Student: The target is a polymerase nucleotidyl transferase domain-containing protein.

Target sequence: MTIMATFVEEREAHREARREKLSIALEEIIELLKGMGALRVVVFGSFVAGRLRRWSDLDILAVMPPSRSGGEWFRLVNDAVDTDVPADILTFTPEELESARERSSFVRHALRTGRVVHG

Starting minibinder: MEIERFLRKIREQVRAEGDNSLETIEAVHAIKQVAKDLDPDEPQDLLDYFRAKAEESGDPRYQVALRLIERVA

Here is the predicted structure of the unmutated complex.
């Protein structure tokens, strides 16, 4: 009887389908961020870690030019994103990222475990 | 799925407010991580978890997360 194997196969199929959707969206977001002048783009979280749920999203950290604050970039970038999957896109200027790295273990972990996809 | 819709609403609220603060970023991450770990049936399970943690701990990050959940619920 292969009931266990069937459950494993269904779970793997869900993860692969979600990974494919997230990968397509990631490519679109990278191009958007590059067009807006992103200096560096890091993907982190479950997409990199690999254990995806049906509802998993993209976690992206973008280093943006200091012509605007990270907060201003946050609004601009998130207003411009139009993907089929949810994405959490964090935006920092270089100075803001350095400060966040000093003050936040979450940010340090994201940078340590994330994958640089641009810059 | 009800958790997916709930998490989307939290994301939309943060985006609408333009809130890019470290405390909000960390709170959203905590909510998503607990959702993955608990695999809850409904948003009330997340609310109950963060309410208990906020009462148990003085860590303000649980309070920020709780407020985000309450605004959407």
């Amino acid at each position: 009887m292969t009931i266990m194997a069937t459950f494993v196969e269904e779970r793997e199929a869900h993860r692969e389908a979600r990974r494919e959707k997230l990968s397509i969206a990631l490519e679109e977001i990278i191009e958007l961020l590059k067009g807006m002048g992103a200096l560096r783009v890091v993907v982190f979280g479950s997409f990199v870690a690999g254990r995806l749920r049906r509802w998993s999203d993209l976690d992206i950290l973008a280093v943006m030019p200091p012509s605007r604050s990270g907060g201003e970039w946050f609004r601009l970038v998130n207003d411009a994103v139009d993907t089929d999957v949810p994405a959490d896109i964090l935006t920092f200027t270089p100075e803001e990222l350095e400060s966040a790295r000093e003050r936040s273990s979450f940010v340090r972990h994201a940078l340590r475990t994330g994958r640089v996809v641009h810059g | 799925m009800e958790i997916e819709r709930f998490l989307r609403k939290i994301r939309e609220q943060v985006r609408a407010e333009g809130d890019n603060s470290l405390e909000t970023i960390e709170a959203v991450h905590a909510i998503k991580q607990v959702a993955k770990d608990l695999d809850p049936d409904e948003p009330q399970d997340l609310l109950d978890y963060f309410r208990a943690k906020a009462e148990e701990s003085g860590d303000p990050r649980y309070q920020v997360a709780l407020r985000l959940i309450e605004r959407v619920a």

Tutor: All structures and binding outcomes here come from computation, not measurement.

Student: The first candidate makes E26Q and D39E in the binder. Glu26 hydrogen-bonds to target Ser104 and touches Phe106, while Asp39 forms a salt bridge with target Arg53. Does the grip weaken or strengthen?

Tutor: It is predicted to weaken. Both replacements keep those interactions, so the contacts don't explain the loss.

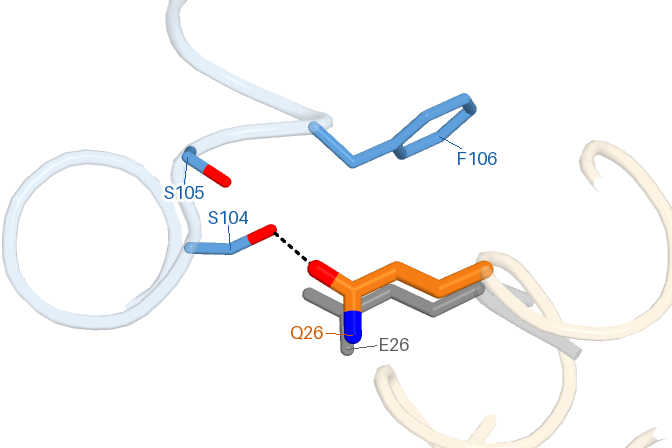
E26Q beside target Ser104 and Phe106, with the old side chain gray, the new one orange and target residues blue. Only one of the repeated predictions is pictured each time, with dashes for its possible hydrogen bonds; a bond that most other predictions lack is treated as absent in the text.

Student: Next come N20G and H29E. Asn20, in a loop, touches target Phe74 and hydrogen-bonds to Thr91's backbone; His29 rests against target Phe106. Is this a stronger binder?

Tutor: No, it is predicted to be weaker. Glycine loses the hydrogen bond, and Glu29 sits near target Asp59 and Asp88, where like charges probably repel.

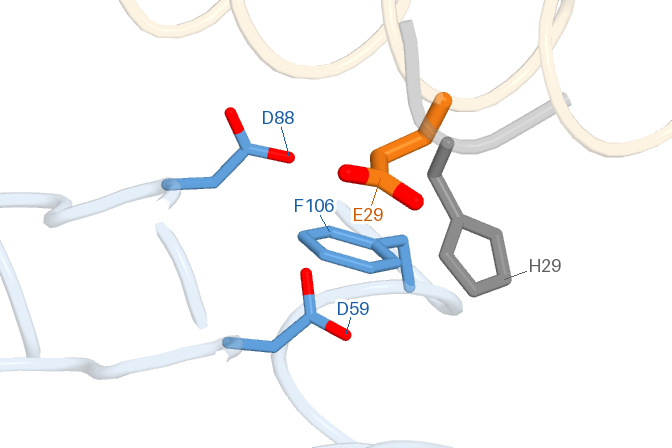
H29E with target Asp59, Asp88 and Phe106.

Student: Arg15 hydrogen-bonds to target Asn78 and Ala87's backbone, and Ala35 touches target Trp55. R15D with A35E would impair recognition. True?

Tutor: True, severely so in the model. Short Asp15 still meets Asn78 but loses Ala87. Glu35 trades Trp55 for a salt bridge with target Arg53, which apparently cannot make up for the losses.

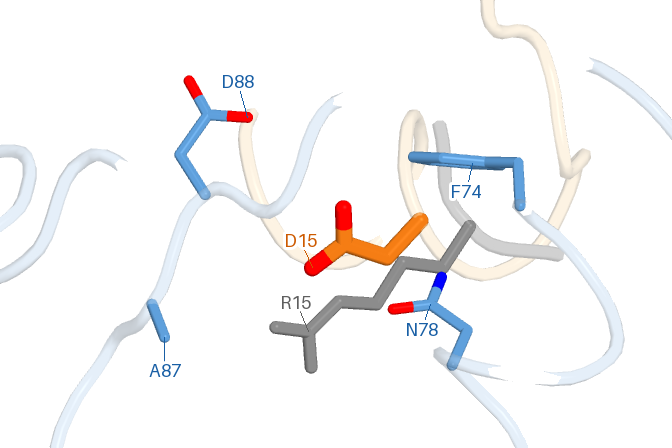
R15D with target Asn78 and Ala87.

Student: What is the likely effect of L22W and K36W? Leu22 nestles among target Phe92, Ala100, Arg103 and Ser104. Lys36 touches target Trp55, and its backbone hydrogen-bonds to Arg53.

Tutor: Likely a large loss in binding. Trp22 shifts from Arg103 and Ser104 toward target Val107, while Trp36 leaves Trp55 for target Arg51. The bulky rings may fit these sites poorly.

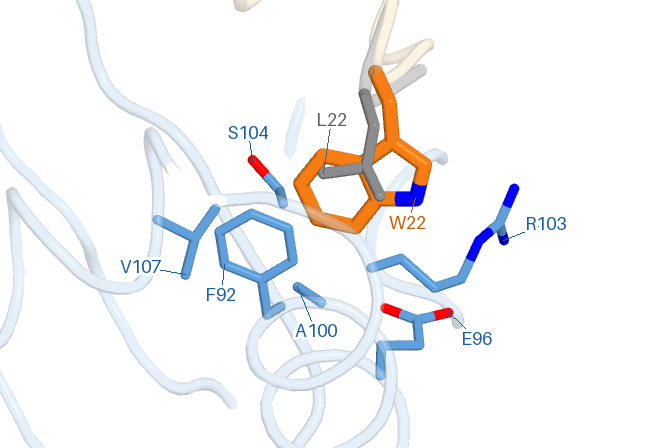
L22W among target Phe92, Ala100, Arg103, Ser104 and Val107.

Student: What is expected from R11Y and N20L? Arg11 forms salt bridges with target Asp57 and Asp88, and Asn20 has its bond to target Thr91.

Tutor: Probably much diminished binding. Tyr11 finds target Ile89's backbone but has no charge for the aspartates. Leu20 keeps target Phe74, yet its side chain cannot hydrogen-bond. Either polar loss could matter.

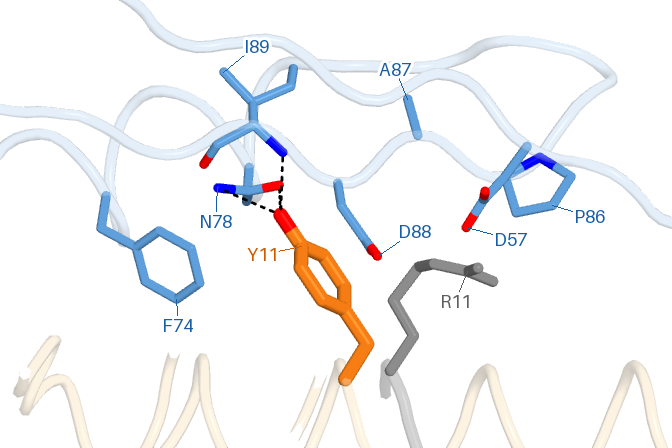
R11Y with target Asp57, Asp88 and Ile89.

Student: How does L7F with R15D stack up? Leu7 lies against target Trp55, and Arg15 reaches target Asn78 and Ala87.

Tutor: Behind the working design, by prediction. Phe7 keeps Trp55, but Asp15 makes neither of arginine's hydrogen bonds, and binder Arg11 loses its bridge to target Asp57. Weakened polar anchoring of the first helix is a plausible cause.

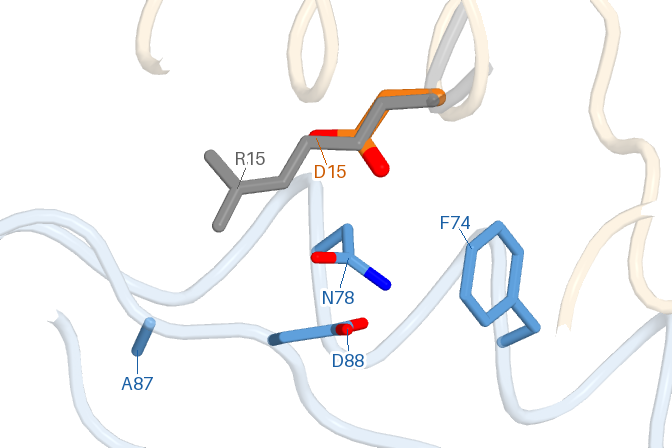
R15D with target Phe74, Asn78 and Ala87.

Student: Lys32 forms salt bridges with target Asp57, Asp59 and Asp88, and Lys36 leans on target Trp55. What do K32H and K36Q do to the grip?

Tutor: They weaken it sharply in the model. His32 hydrogen-bonds to Asp57 and Asp88, but a mostly neutral ring probably cannot replace a positive charge in this acidic cluster. Gln36 gains a hydrogen bond to target Ser46 and loses Trp55.

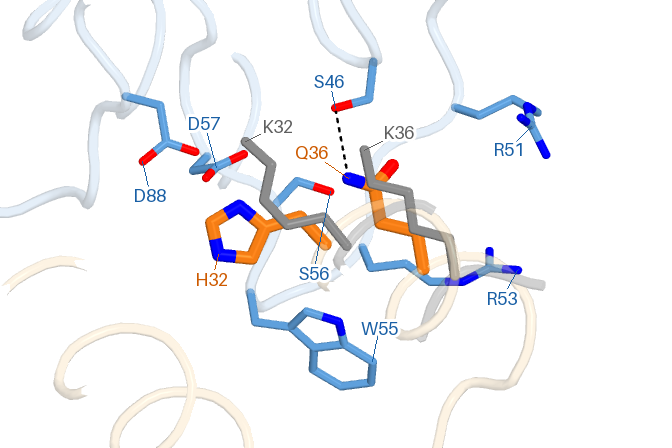
K36Q and K32H with target Ser46, Trp55, Asp57 and Asp88.

Student: Val14 only grazes target Phe74, and Ala35 sits against target Trp55. Do V14I and A35W make a stronger binder?

Tutor: No, a weaker one is predicted. Ile14 settles against Phe74, but Trp35 hardly meets Trp55, and binder Leu7 loses that ring too. Position 35 may lack room for a large side chain.

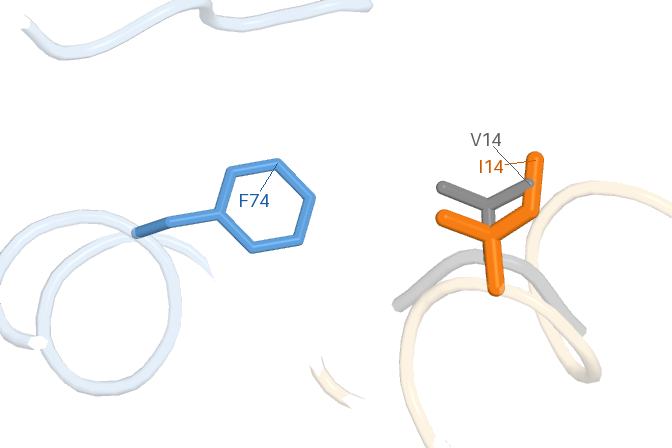
V14I beside target Phe74.

Student: Take L22F and A35R, changing the leucine beside target Phe92 and the alanine on target Trp55. Recognition would suffer. True?

Tutor: True, and the predicted loss is large. Phe22 keeps target Ala100 and Arg103 but loses Phe92 and Ser104, and Arg35 only skims Trp55. Both may be too big to sit as their predecessors did.

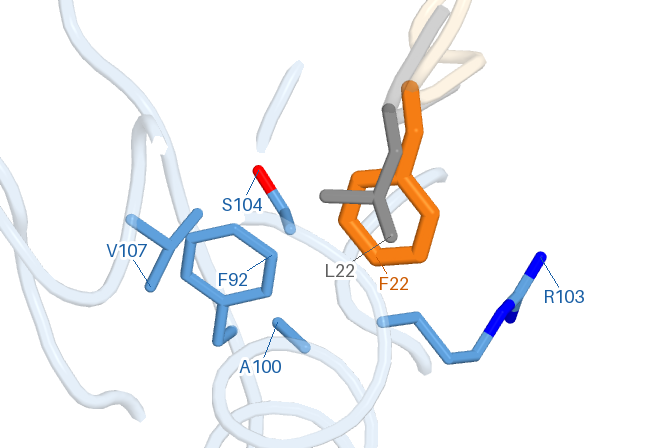
L22F with target Phe92, Ala100, Arg103 and Ser104.

Student: And the likely effect of L22I with E26Y? Leu22 and Glu26 both contact target Ser104, the glutamate by a hydrogen bond.

Tutor: Likely a large loss. The model cannot place this binder reliably, so there are no new contacts to interpret. Isoleucine's different branching or tyrosine's bulk could be responsible.

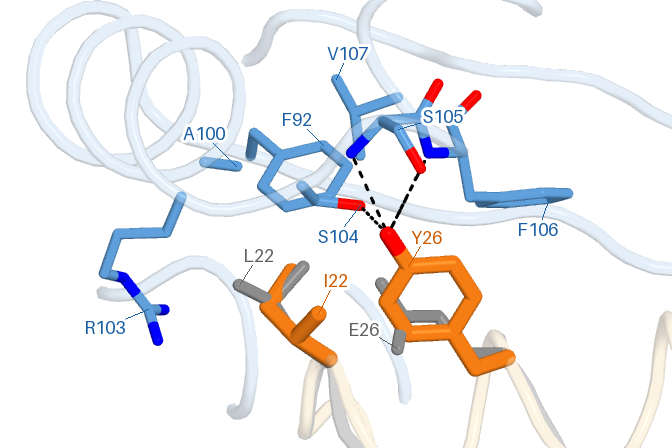
L22I and E26Y near target Phe92, Ser104 and Phe106.

Student: What is expected from V28F and K36R? Val28 just brushes target Asp88, while Lys36 touches target Trp55 and bonds to Arg53 through its backbone.

Tutor: Probably improved binding, and this becomes the working design. Phe28 rests against Asp88. Arg36 keeps lysine's contacts and adds target Ser46, perhaps because it offers the same charge with a broader tip. Either substitution could be responsible.

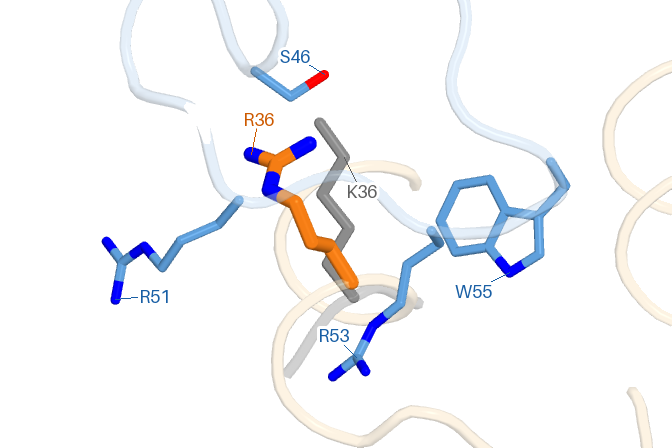
K36R with target Ser46, Arg53 and Trp55.

Student: In this design Leu22 touches target Val107, and Phe28 touches target Asp88. How does L22M with F28L compare?

Tutor: It falls behind in the prediction. Met22 reaches target Phe92 and Phe106 as well as Val107, but Leu28 scarcely meets Asp88, and binder Asn20 loses its bond to target Thr91. That disturbance may outweigh the extra packing.

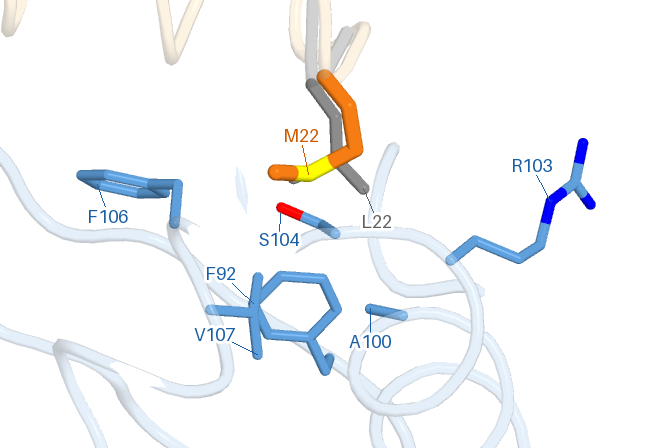
L22M with target Phe92, Phe106 and Val107.

Student: Asn20 hydrogen-bonds to target Thr91, and Glu26 to target Ser104. Do N20S and E26M loosen or tighten the grip?

Tutor: They are predicted to loosen it greatly. Ser20 makes no lasting contact, and Met26 keeps only target Phe106. Losing both hydrogen bonds probably leaves this end of the second helix poorly held.

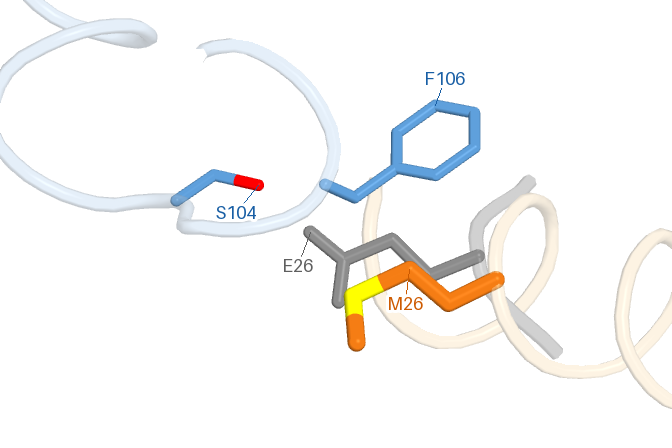
E26M with target Ser104 and Phe106.

Student: Is L7V with E26F a stronger binder? Leu7 touches target Trp55, and Glu26 meets target Ser104 and Phe106.

Tutor: No, it is computed to be weaker. Val7 seems too short to reach Trp55, and Phe26 touches Phe106 without bonding to Ser104. Binder Arg36 gains a salt bridge with target Asp57, apparently not enough to compensate.

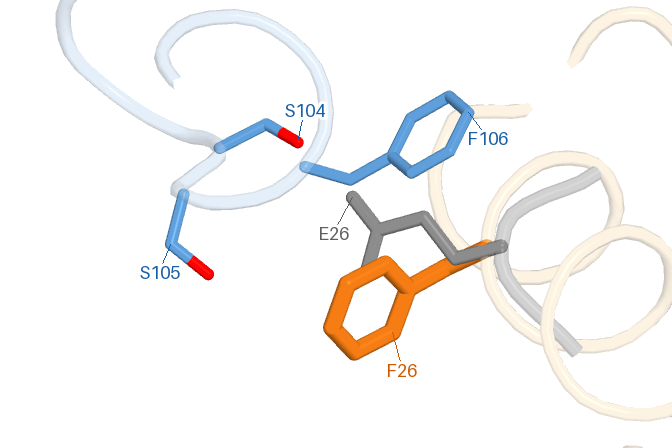
E26F with target Ser104 and Phe106.

Student: Leu22 lies against target Val107, and Lys32 pairs with target Asp57, Asp59 and Asp88. L22S with K32R would impair recognition. True?

Tutor: True, heavily in the model, which finds no trustworthy arrangement for the complex. Serine removes a hydrophobic side chain, and arginine keeps the charge but changes its shape. I cannot tell which matters more.

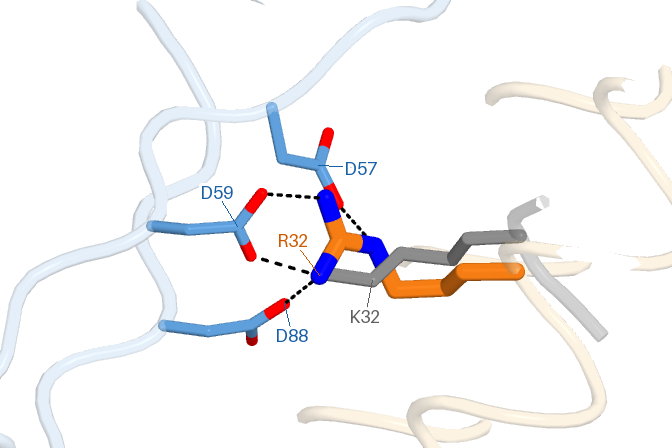
K32R with target Asp57, Asp59 and Asp88.

Student: What is the likely effect of F28V and A73I? Phe28 touches target Asp88, while Ala73, the binder's last residue, has no persistent target contact.

Tutor: Likely a gain, and this becomes the working design, still carrying Arg36. The restored Val28 only brushes Asp88, and Ile73 makes no lasting contact, so neither explains the gain directly. Elsewhere, binder Glu4 pairs with target Arg18 and binder Glu12 meets target Thr83, though binder Arg11 loses Asp88. The first helix may sit a little differently.

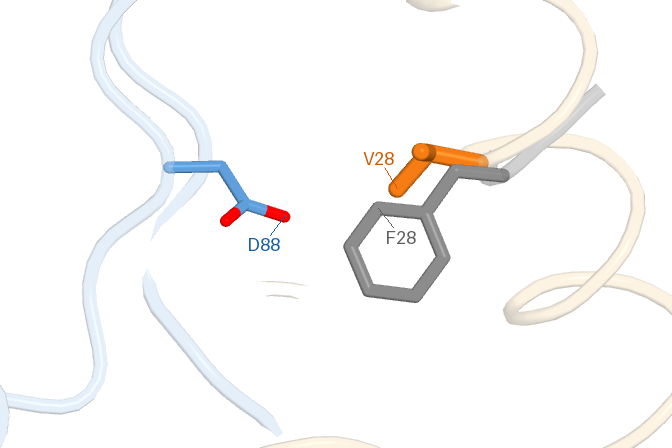
F28V beside target Asp88.

Student: What is expected from E4Q and N20S? Glu4 has that bridge to target Arg18 and touches Trp55; Asn20 touches target Phe74 and bonds to Thr91.

Tutor: Probably diminished binding. Gln4 keeps Trp55 and Ser20 keeps Phe74, but the salt bridge and hydrogen bond vanish. Glutamine lacks the charge, and serine presumably lacks the reach.

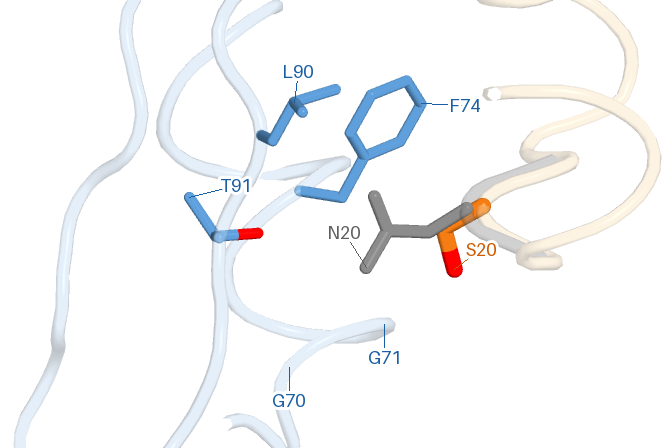
N20S with target Phe74 and Thr91.

Student: How does E4Q with H29F stack up? Glu4 pairs with target Arg18, and His29 now touches target Phe44 and Phe106 while hydrogen-bonding to Asp59.

Tutor: Far behind, by prediction. Gln4 again loses Arg18, and Phe29 keeps the aromatic contacts but cannot bond to Asp59. Histidine may suit this spot because it is both a ring and a hydrogen-bond donor.

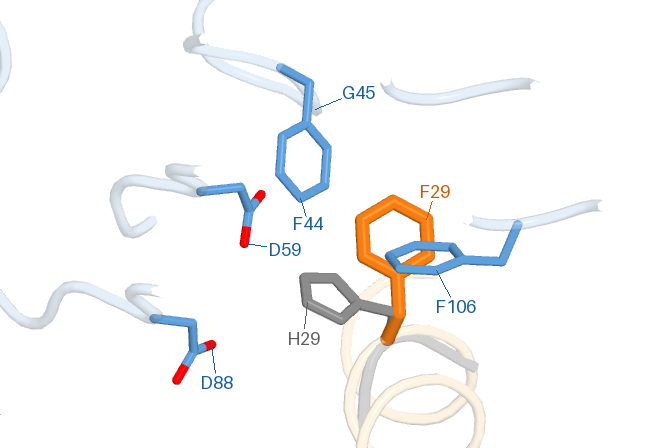
H29F with target Phe44, Asp59 and Phe106.

Student: Which design is best overall?

Tutor: The one carrying K36R and A73I, predicted to bind far better than the start, with a confidently modelled interface.

Final sequence: MEIERFLRKIREQVRAEGDNSLETIEAVHAIKQVARDLDPDEPQDLLDYFRAKAEESGDPRYQVALRLIERVI

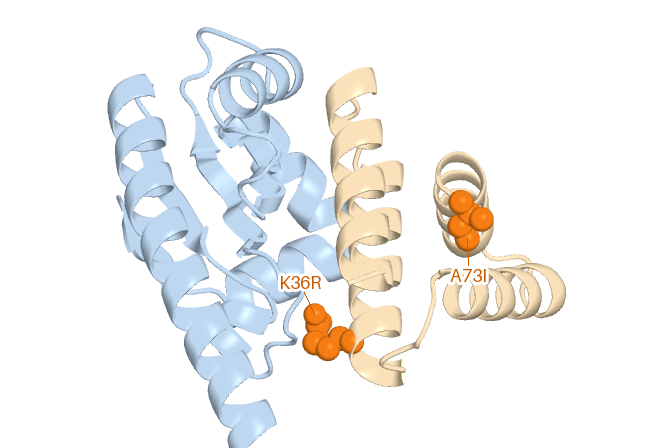
The final complex, with the target pale blue, the binder pale orange and side chains that differ from the start as orange spheres.

Student: So what does this target want from a binder?

Tutor: Substitutions came in pairs, so individual preferences are inferences. The predictions favor positive charge at the target's acidic cluster of Asp57, Asp59 and Asp88, supplied by binder Lys32 and Arg11, with His29 donating a hydrogen bond. They also favor polar side chains of the right reach: binder Arg15 for target Asn78 and nearby backbone, Asn20 for target Thr91, and Glu26 for target Ser104. Binder Glu4 and Asp39 pair with target Arg18 and Arg53.

For packing, they favor binder Leu22 beside target Phe92 and Ala100, Ile25 against target Leu90 and Phe106, and Leu7 with a small Ala35 around target Trp55. Binder Arg36 sits well by target Ser46 and Arg53, whereas the contacts give Ile73 no clear role.

The changes to avoid, by these predictions, are negative charge near the aspartates, bulk at binder position 35, replacing Leu22 or Lys32 even with similar residues, and trading a hydrogen bond or salt bridge for hydrophobic contact alone.